Biochemist: The target is the transcriptional regulator MraZ from Verrucomicrobiota: MADGAPKRNRYVSTFRHKVDEKRRVQVPSEWRAKDQKEAEFTLILWPHNDRPDSCLMVMPPDVAEDFIAKLNALPYGGPEGEAIRADMAANAAVVTPDSVGRIAIPEWMAERIGVTSSSNAVLSGMWDRFQIWHPERYDETRAAVKAVASSAFRKLI

The starting design is a 66-residue minibinder: MFSEKDLKYFRKDYGAVLGRIFLSAARKGKLKVFHNENGEPIPLTEEVLKQLEEVVEEWEKEEEEQ

This is the structural model for those sequences.
Amino acid sequence: MADGAPKRNRYVSTFRHKVDEKRRVQVPSEWRAKDQKEAEFTLILWPHNDRPDSCLMVMPPDVAEDFIAKLNALPYGGPEGEAIRADMAANAAVVTPDSVGRIAIPEWMAERIGVTSSSNAVLSGMWDRFQIWHPERYDETRAAVKAVASSAFRKLI
Amino acid sequence: MFSEKDLKYFRKDYGAVLGRIFLSAARKGKLKVFHNENGEPIPLTEEVLKQLEEVVEEWEKEEEEQ
């Protein structure tokens, strides 16, 4: 039952969809608001475990604004903060879903994360935002997480 | 008001794409200042936001023209 859940936390679960010849991927119907105008998404090339271009982070408008506020609040005068802001500025795009909820991944972003028009993509929910991954990269990431979690449970028992 | 140097630094940090989102966030009160290259706070007054709106619009047009 999805009724009564906070509206900002709709992106749960994981979906696997084909990427078509125009690099479009379906936003799952479970993540689309009924009877609402399609919101534009901000796509950002996102690192994972210090590996750049691991996936795309996908943010609806309010989340993207909050993210910009966080970038703006990073300490100035430090090389890391300046590098992060400049890198994000160079590695972002805005897309609007079509009438059936598909988003077209810019070719340069698709190439960076290895998602081609002949592949599948994994859409991984993160509550108020979601990620788009190449399936093999996603599965490698999840296998590593499961291994650590299994070990940690032994320590708790 | 942003100086020419401040505008260049803002463009480096945000550019047209994220600059548009920056403006939206600022008008909703989600952020109040921009720190320039020297770490000096520049309040995001209505006058400053109007200045930024104009330059972001210019940058958007430049990117459309390639």
């Amino acid at each position: 039952m999805a009724d009564g859940a906070p509206k900002r936390n709709r992106y749960v679960s994981t979906f696997r969809h084909k990427v078509d010849e125009k690099r479009r991927v379906q936003v799952p119907s479970e993540w689309r608001a009924k009877d609402q105008k399609e919101a534009e998404f901000t796509l950002i090339l996102w690192p994972h475990n210090d590996r750049p271009d691991s996936c795309l982070m996908v943010m609806p408008p309010d989340v993207a604004e909050d993210f910009i506020a966080k970038l703006n609040a990073l300490p100035y005068g430090g090389p890391e903060g300046e590098a992060i802001r400049a890198d994000m500025a160079a590695n972002a795009a805005v897309v609007t879903p079509d009438s059936v909820g598909r988003i077209a991944i810019p070719e340069w972003m698709a190439e960076r994360i290895g998602v081609t028009s002949s592949s599948n993509a994994v859409l991984s929910g993160m509550w108020d935002r979601f990620q788009i991954w190449h399936p093999e990269r996603y599965d490698e990431t999840r296998a590593a997480v499961k291994a650590v979690a299994s070990s940690a449970f032994r320590k708790l028992i | 008001m942003f100086s020419e140097k401040d505008l260049k630094y803002f463009r480096k940090d945000y550019g047209a794409v994220l600059g548009r989102i920056f403006l939206s966030a600022a008008r909703k009160g989600k952020l109040k200042v921009f720190h320039n290259e020297n770490g000096e706070p520049i309040p995001l007054t209505e006058e400053v936001l109007k200045q930024l709106e104009e330059v972001v619009e210019e940058w958007e047009k430049e990117e459309e023209e390639q």

How does it sit?

Structural biologist: Its second helix lays L18, I21 and F22 around target I68, while its K28 and K30 reach an acidic patch formed by target D62, E65 and D66. From the first helix, binder D13 and Y14 meet target R85. However plausible, all these structures and binding effects are computed, not measured.

Biochemist: What does I21->T do?

Structural biologist: It is predicted to impair binding severely. The isoleucine nestles among target T42, A64, E65 and I68, and smaller, polar threonine probably fills that space poorly. This candidate cannot be placed reliably, so its contacts are unknown.

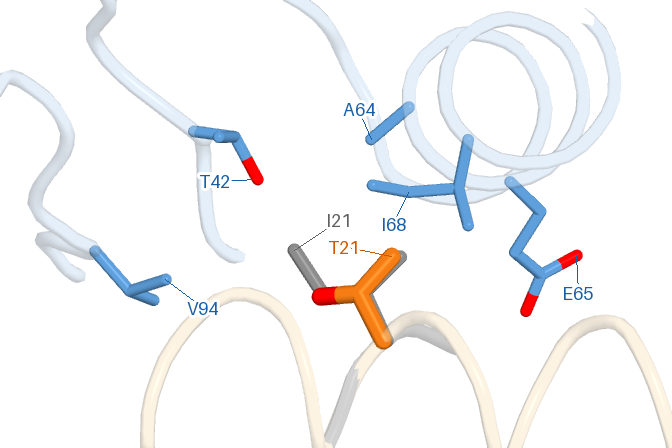
I21->T overlaid on the parent's pose near target T42, A64, E65 and I68, with the old side chain gray, the new one orange and target residues blue. Throughout, dashed lines are the polar contacts of just the one model drawn; some don't hold up in repeat predictions, and the text doesn't count them.

Biochemist: And I21->T/H35->K?

Structural biologist: That also ranks far below the parent, again without a dependable pose. Binder H35, on the strand, only grazes target Y76, and lysine there does not rescue the threonine.

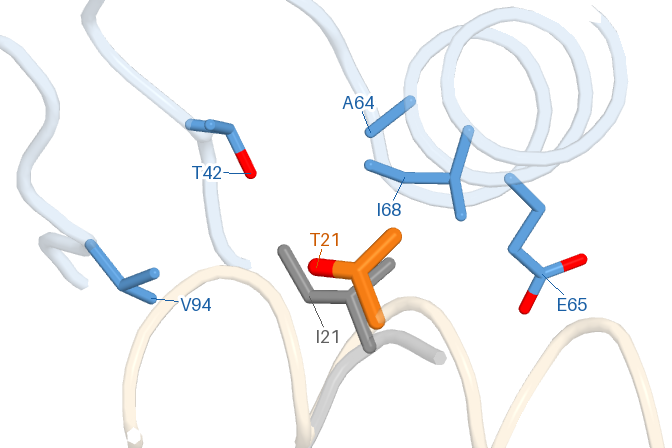
I21->T among target T42, A64, E65, I68 and V94.

Biochemist: How about Y9->L/F22->A?

Structural biologist: It is expected to be a weaker binder. Binder F22 rests against target I68 and N72, whereas alanine hardly reaches I68, and binder L31 loses its packing too. Leucine at 9 gives up only glancing contacts, so I suspect the missing phenyl ring, though neither substitution is isolated.

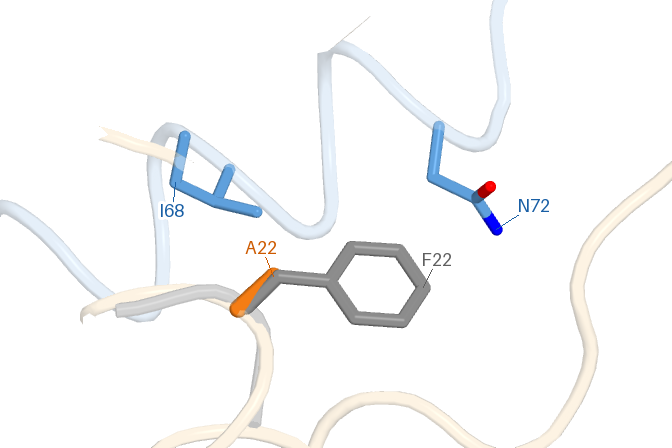
F22->A beside target I68 and N72.

Biochemist: What happens with K12->F/H35->K?

Structural biologist: The pair ranks lower. The new phenylalanine settles against target A86, which the lysine only brushed, and binder position 35 stays loosely engaged. These contacts do not explain the decline.

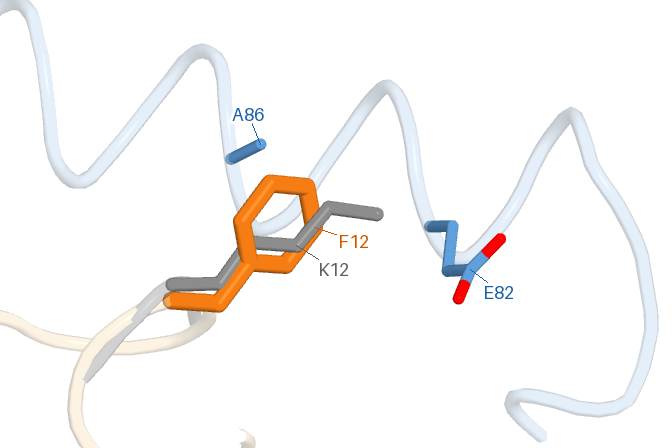
K12->F near target E82 and A86.

Biochemist: And D13->N/K28->F?

Structural biologist: This is predicted to be very damaging. The parent has salt bridges from D13 to target R85 and from K28 to target D62 and E65. With both charges gone, the binder docks differently, its N13 against target P75 and its F28 against target P52. Either substitution could be responsible.

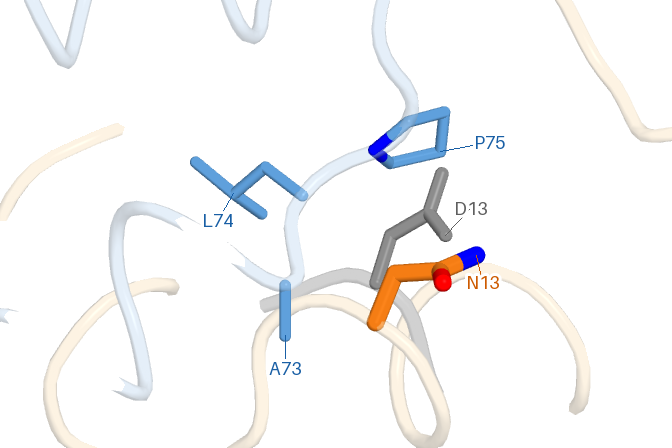
D13->N near target A73, L74 and P75, with the parent overlaid on the candidate's pose.

Biochemist: What about Y14->F?

Structural biologist: It is predicted to be tolerated, ranking about level with the parent, which stays. The tyrosine lies against target I68 and R85 and hydrogen-bonds to the backbone of target N72. Phenylalanine lacks that bond but packs against I68 and N72, which may compensate.

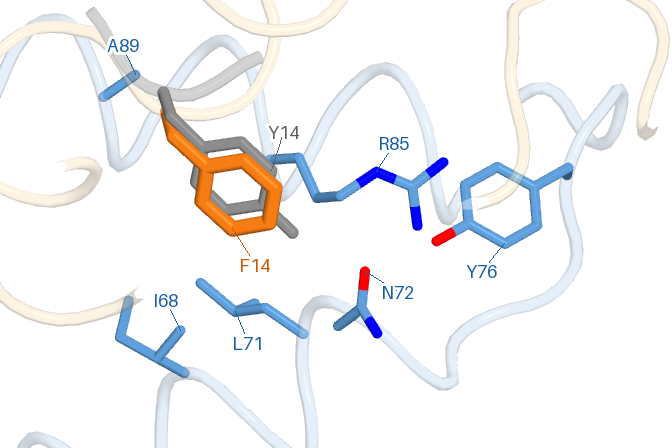
Y14->F with target I68, N72 and R85.

Biochemist: How does K30->H/V33->L fare?

Structural biologist: It ranks far lower, and its placement is uncertain. In the parent's loop, K30 pairs with target E65 and D66 and hydrogen-bonds to the backbone of target D62. Shorter, mostly neutral histidine seems a poor replacement. Binder V33 bonds to target N72 through its backbone, which leucine could also do, but its substitution may still contribute.

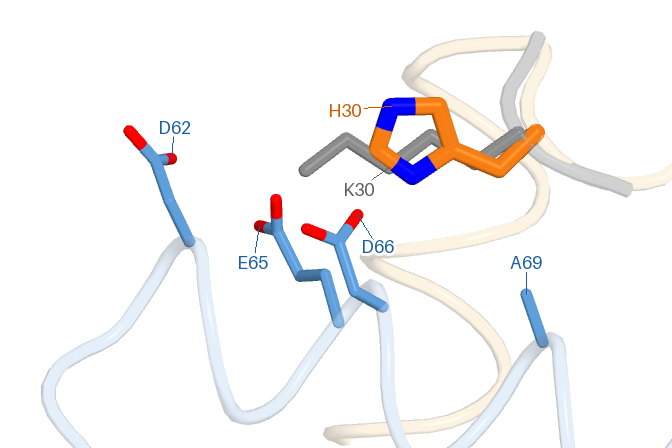
K30->H overlaid on the parent's pose near target D62, E65 and D66.

Biochemist: And K30->S?

Structural biologist: A much weaker binder is expected, again with no trustworthy pose. This time position 30 changes alone, suggesting that the acidic patch needs lysine's reach and positive charge.

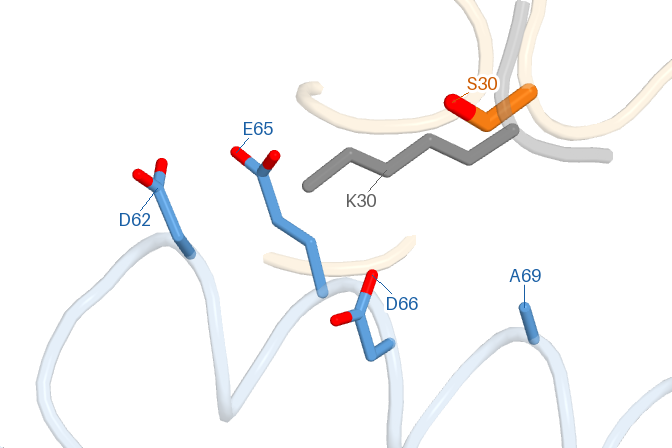
K30->S beside target D62, E65 and D66.

Biochemist: What does Y14->L do?

Structural biologist: It is predicted to impair binding. Leucine loses the tyrosine's contacts and merely skims target A89, while binder L31 slips off target I68. Since phenylalanine is tolerated, the aromatic ring appears to matter more than the hydroxyl.

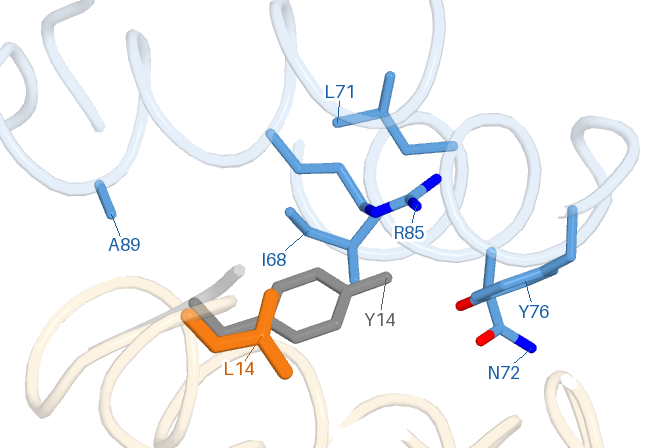
Y14->L with target I68, N72, R85 and A89.

Biochemist: How about S24->R/L31->I?

Structural biologist: That is predicted to improve binding, and it becomes the parent. Serine hydrogen-bonds to target E65, whereas the longer, positive arginine forms salt bridges with both E40 and E65. In the binder's loop, isoleucine keeps leucine's packing against target I68 and A69 and adds N72. Either or both may help.

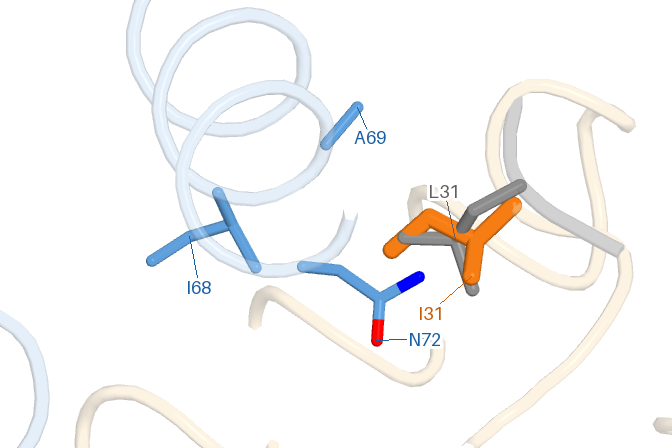
L31->I against target I68, A69 and N72.

Biochemist: What does D13->N do on this parent?

Structural biologist: It ranks higher and is carried forward. Asparagine still lies against target R85, with a hydrogen bond replacing the salt bridge, and binder Y9 gains packing against target E82. Perhaps removing a negative charge near E82 helps. This casts suspicion on K28->F in the earlier pair, although the parent differs.

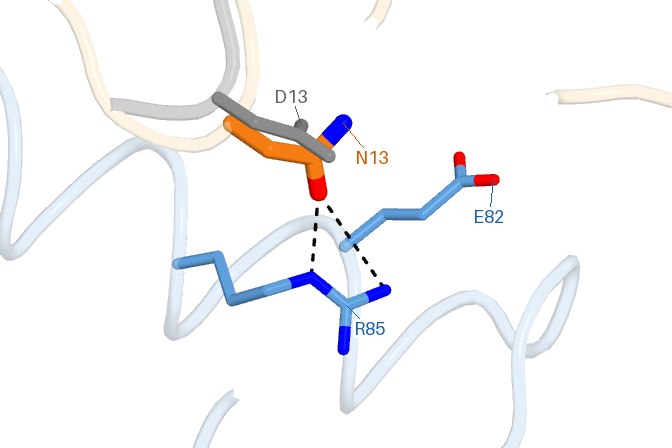
D13->N beside target E82 and R85.

Biochemist: And A25->H?

Structural biologist: It is predicted to be highly damaging. The alanine, in the second helix, sits against target E65. Histidine probably cannot fit there, and the binder adopts another pose, with its H25 hydrogen-bonded to target D87.

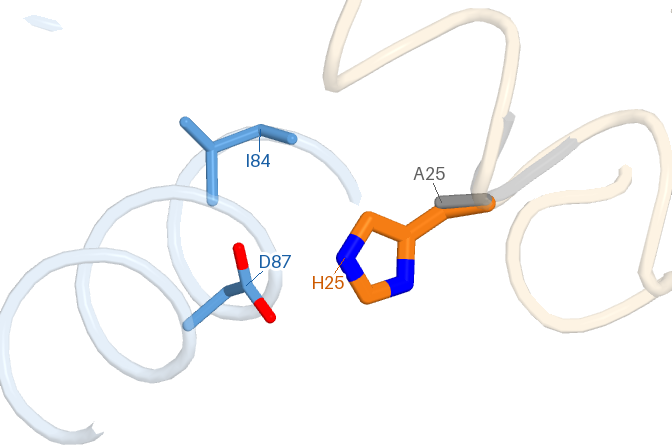
A25->H near target I84 and D87, with the parent overlaid on the candidate's pose.

Biochemist: What about L18->Y/E37->P?

Structural biologist: This candidate ranks far lower. Tyrosine touches the same target residues as leucine, I68, M88, A89 and A92, binder position 37 has no lasting contact either way, and binder R20 even gains a salt bridge to target E40. The contacts leave the drop unexplained. Tyrosine may be too bulky or polar for that patch, or proline may strain the loop.

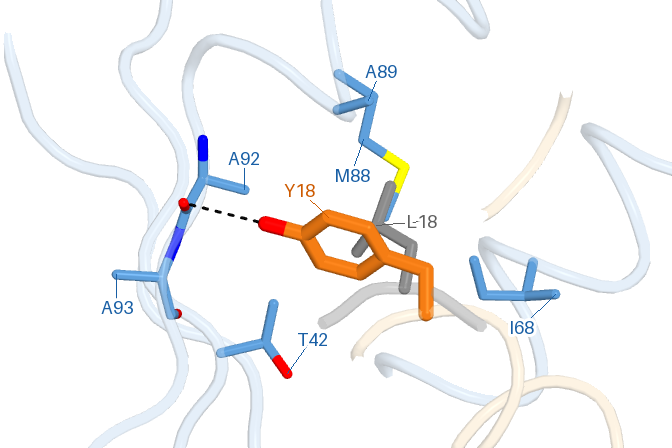
L18->Y among target I68, M88, A89 and A92.

Biochemist: And K32->D/F34->W?

Structural biologist: The pair is predicted to be advantageous and becomes the parent. On the binder's strand, phenylalanine scarcely meets target N72, but tryptophan, with its larger ring and indole NH, packs against and hydrogen-bonds to target Y76. Binder N13 and Y14 also close on Y76, and Y14 reaches target L71. Binder position 32 has no persistent contact before or after, so tryptophan is the likelier contributor, though it is not isolated.

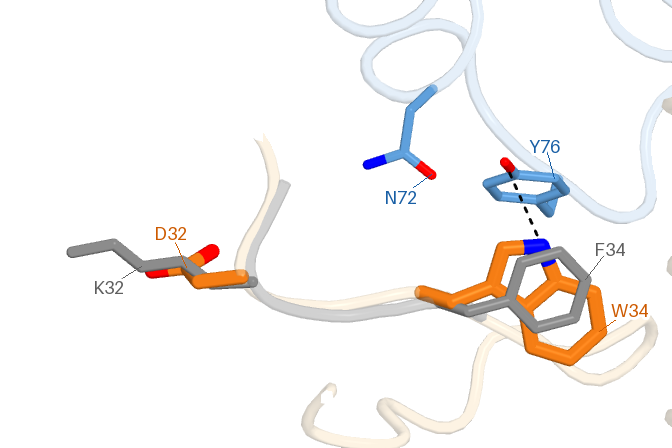
K32->D/F34->W with target N72 and Y76.

Biochemist: How does A25->L/W34->F fare?

Structural biologist: It is expected to be a far weaker binder. The pose shifts, taking binder position 25 from target E65 to A83, I84 and D87. Binder positions 13, 14 and 34 all lose their hold on target Y76. Crowding at 25 would fit the histidine result, but losing the tryptophan may also count.

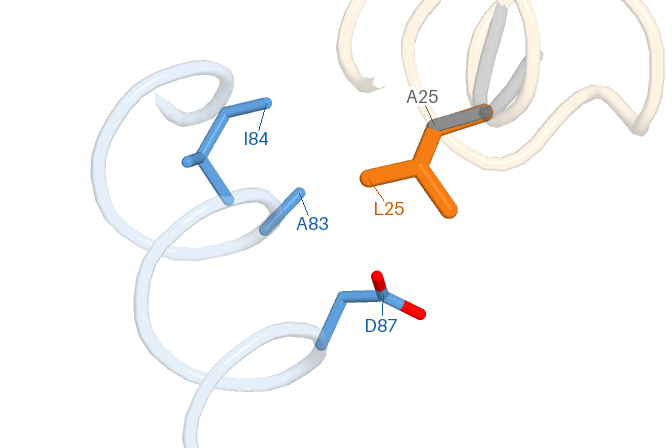
A25->L near target A83, I84 and D87, with the parent overlaid on the candidate's pose.

Biochemist: What happens with L18->V/E37->L?

Structural biologist: It is predicted to impair binding greatly. Shorter valine keeps target I68 and M88 but misses A89 and A92. Leucine at 37 removes a like charge near target E82 and gains a backbone hydrogen bond to target Y76, yet binder Y9 and N13 pull away from Y76. An underfilled hydrophobic patch is plausible, though the two effects cannot be separated.

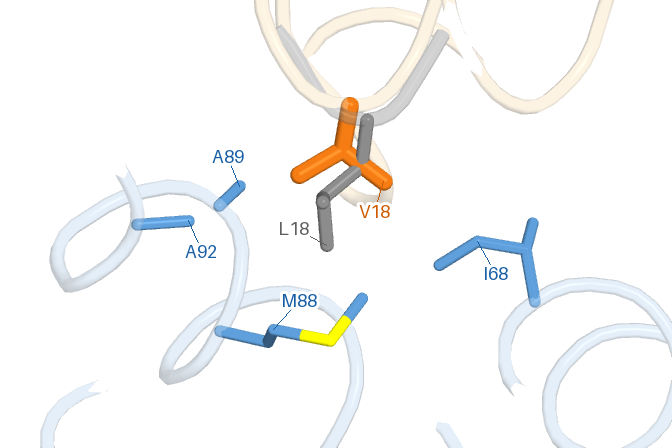
L18->V among target I68, M88, A89 and A92.

Biochemist: And Y14->I?

Structural biologist: It ranks lower. The parent's tyrosine nestles against target L71, Y76 and R85, hydrogen-bonding to Y76 and the N72 backbone. Isoleucine only brushes target A89, and binder Y9 and N13 lose Y76, although binder R20 gains a salt bridge to target E40. As with leucine, an aliphatic side chain seems unable to replace the ring.

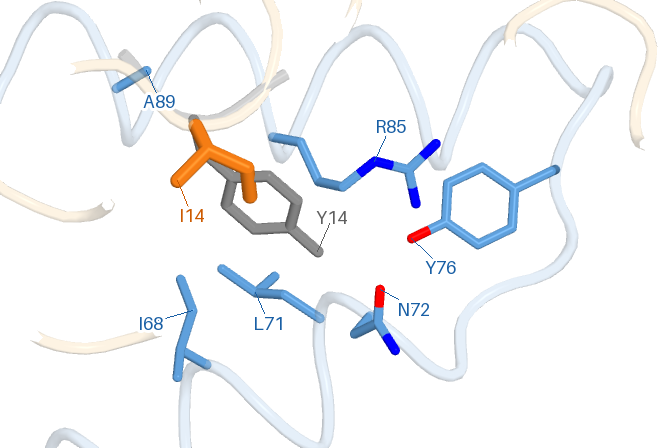
Y14->I with target L71, N72, Y76, R85 and A89.

Biochemist: Which design comes out best?

Structural biologist: The one carrying D13->N/S24->R/L31->I/K32->D/F34->W, which ranks far above the start and has a confidently predicted interface: MFSEKDLKYFRKNYGAVLGRIFLRAARKGKIDVWHNENGEPIPLTEEVLKQLEEVVEEWEKEEEEQ

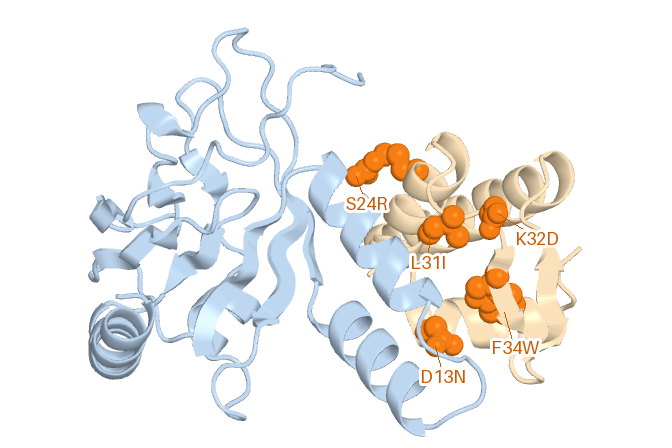
The whole final complex, with the target pale blue, the binder pale orange and side chains that differ from the start as orange spheres.

Biochemist: So what does this target want from a binder?

Structural biologist: The predictions favor a closely fitted hydrophobic core of binder L18, I21, F22 and I31 around target I68, with a small residue at 25. Long, positive side chains at binder 24, 28 and 30 suit target E40, D62, E65 and D66. Around target Y76 and R85, they favor neutral asparagine at binder 13, an aromatic ring at 14 and probably tryptophan at 34.

They disfavor a small polar residue at 21, losing the lysine at 30, bulk at 25 and aliphatic residues at 14. Resizing binder L18, trimming F22 or removing the charge of K28 also looks risky, though that evidence comes only from paired substitutions.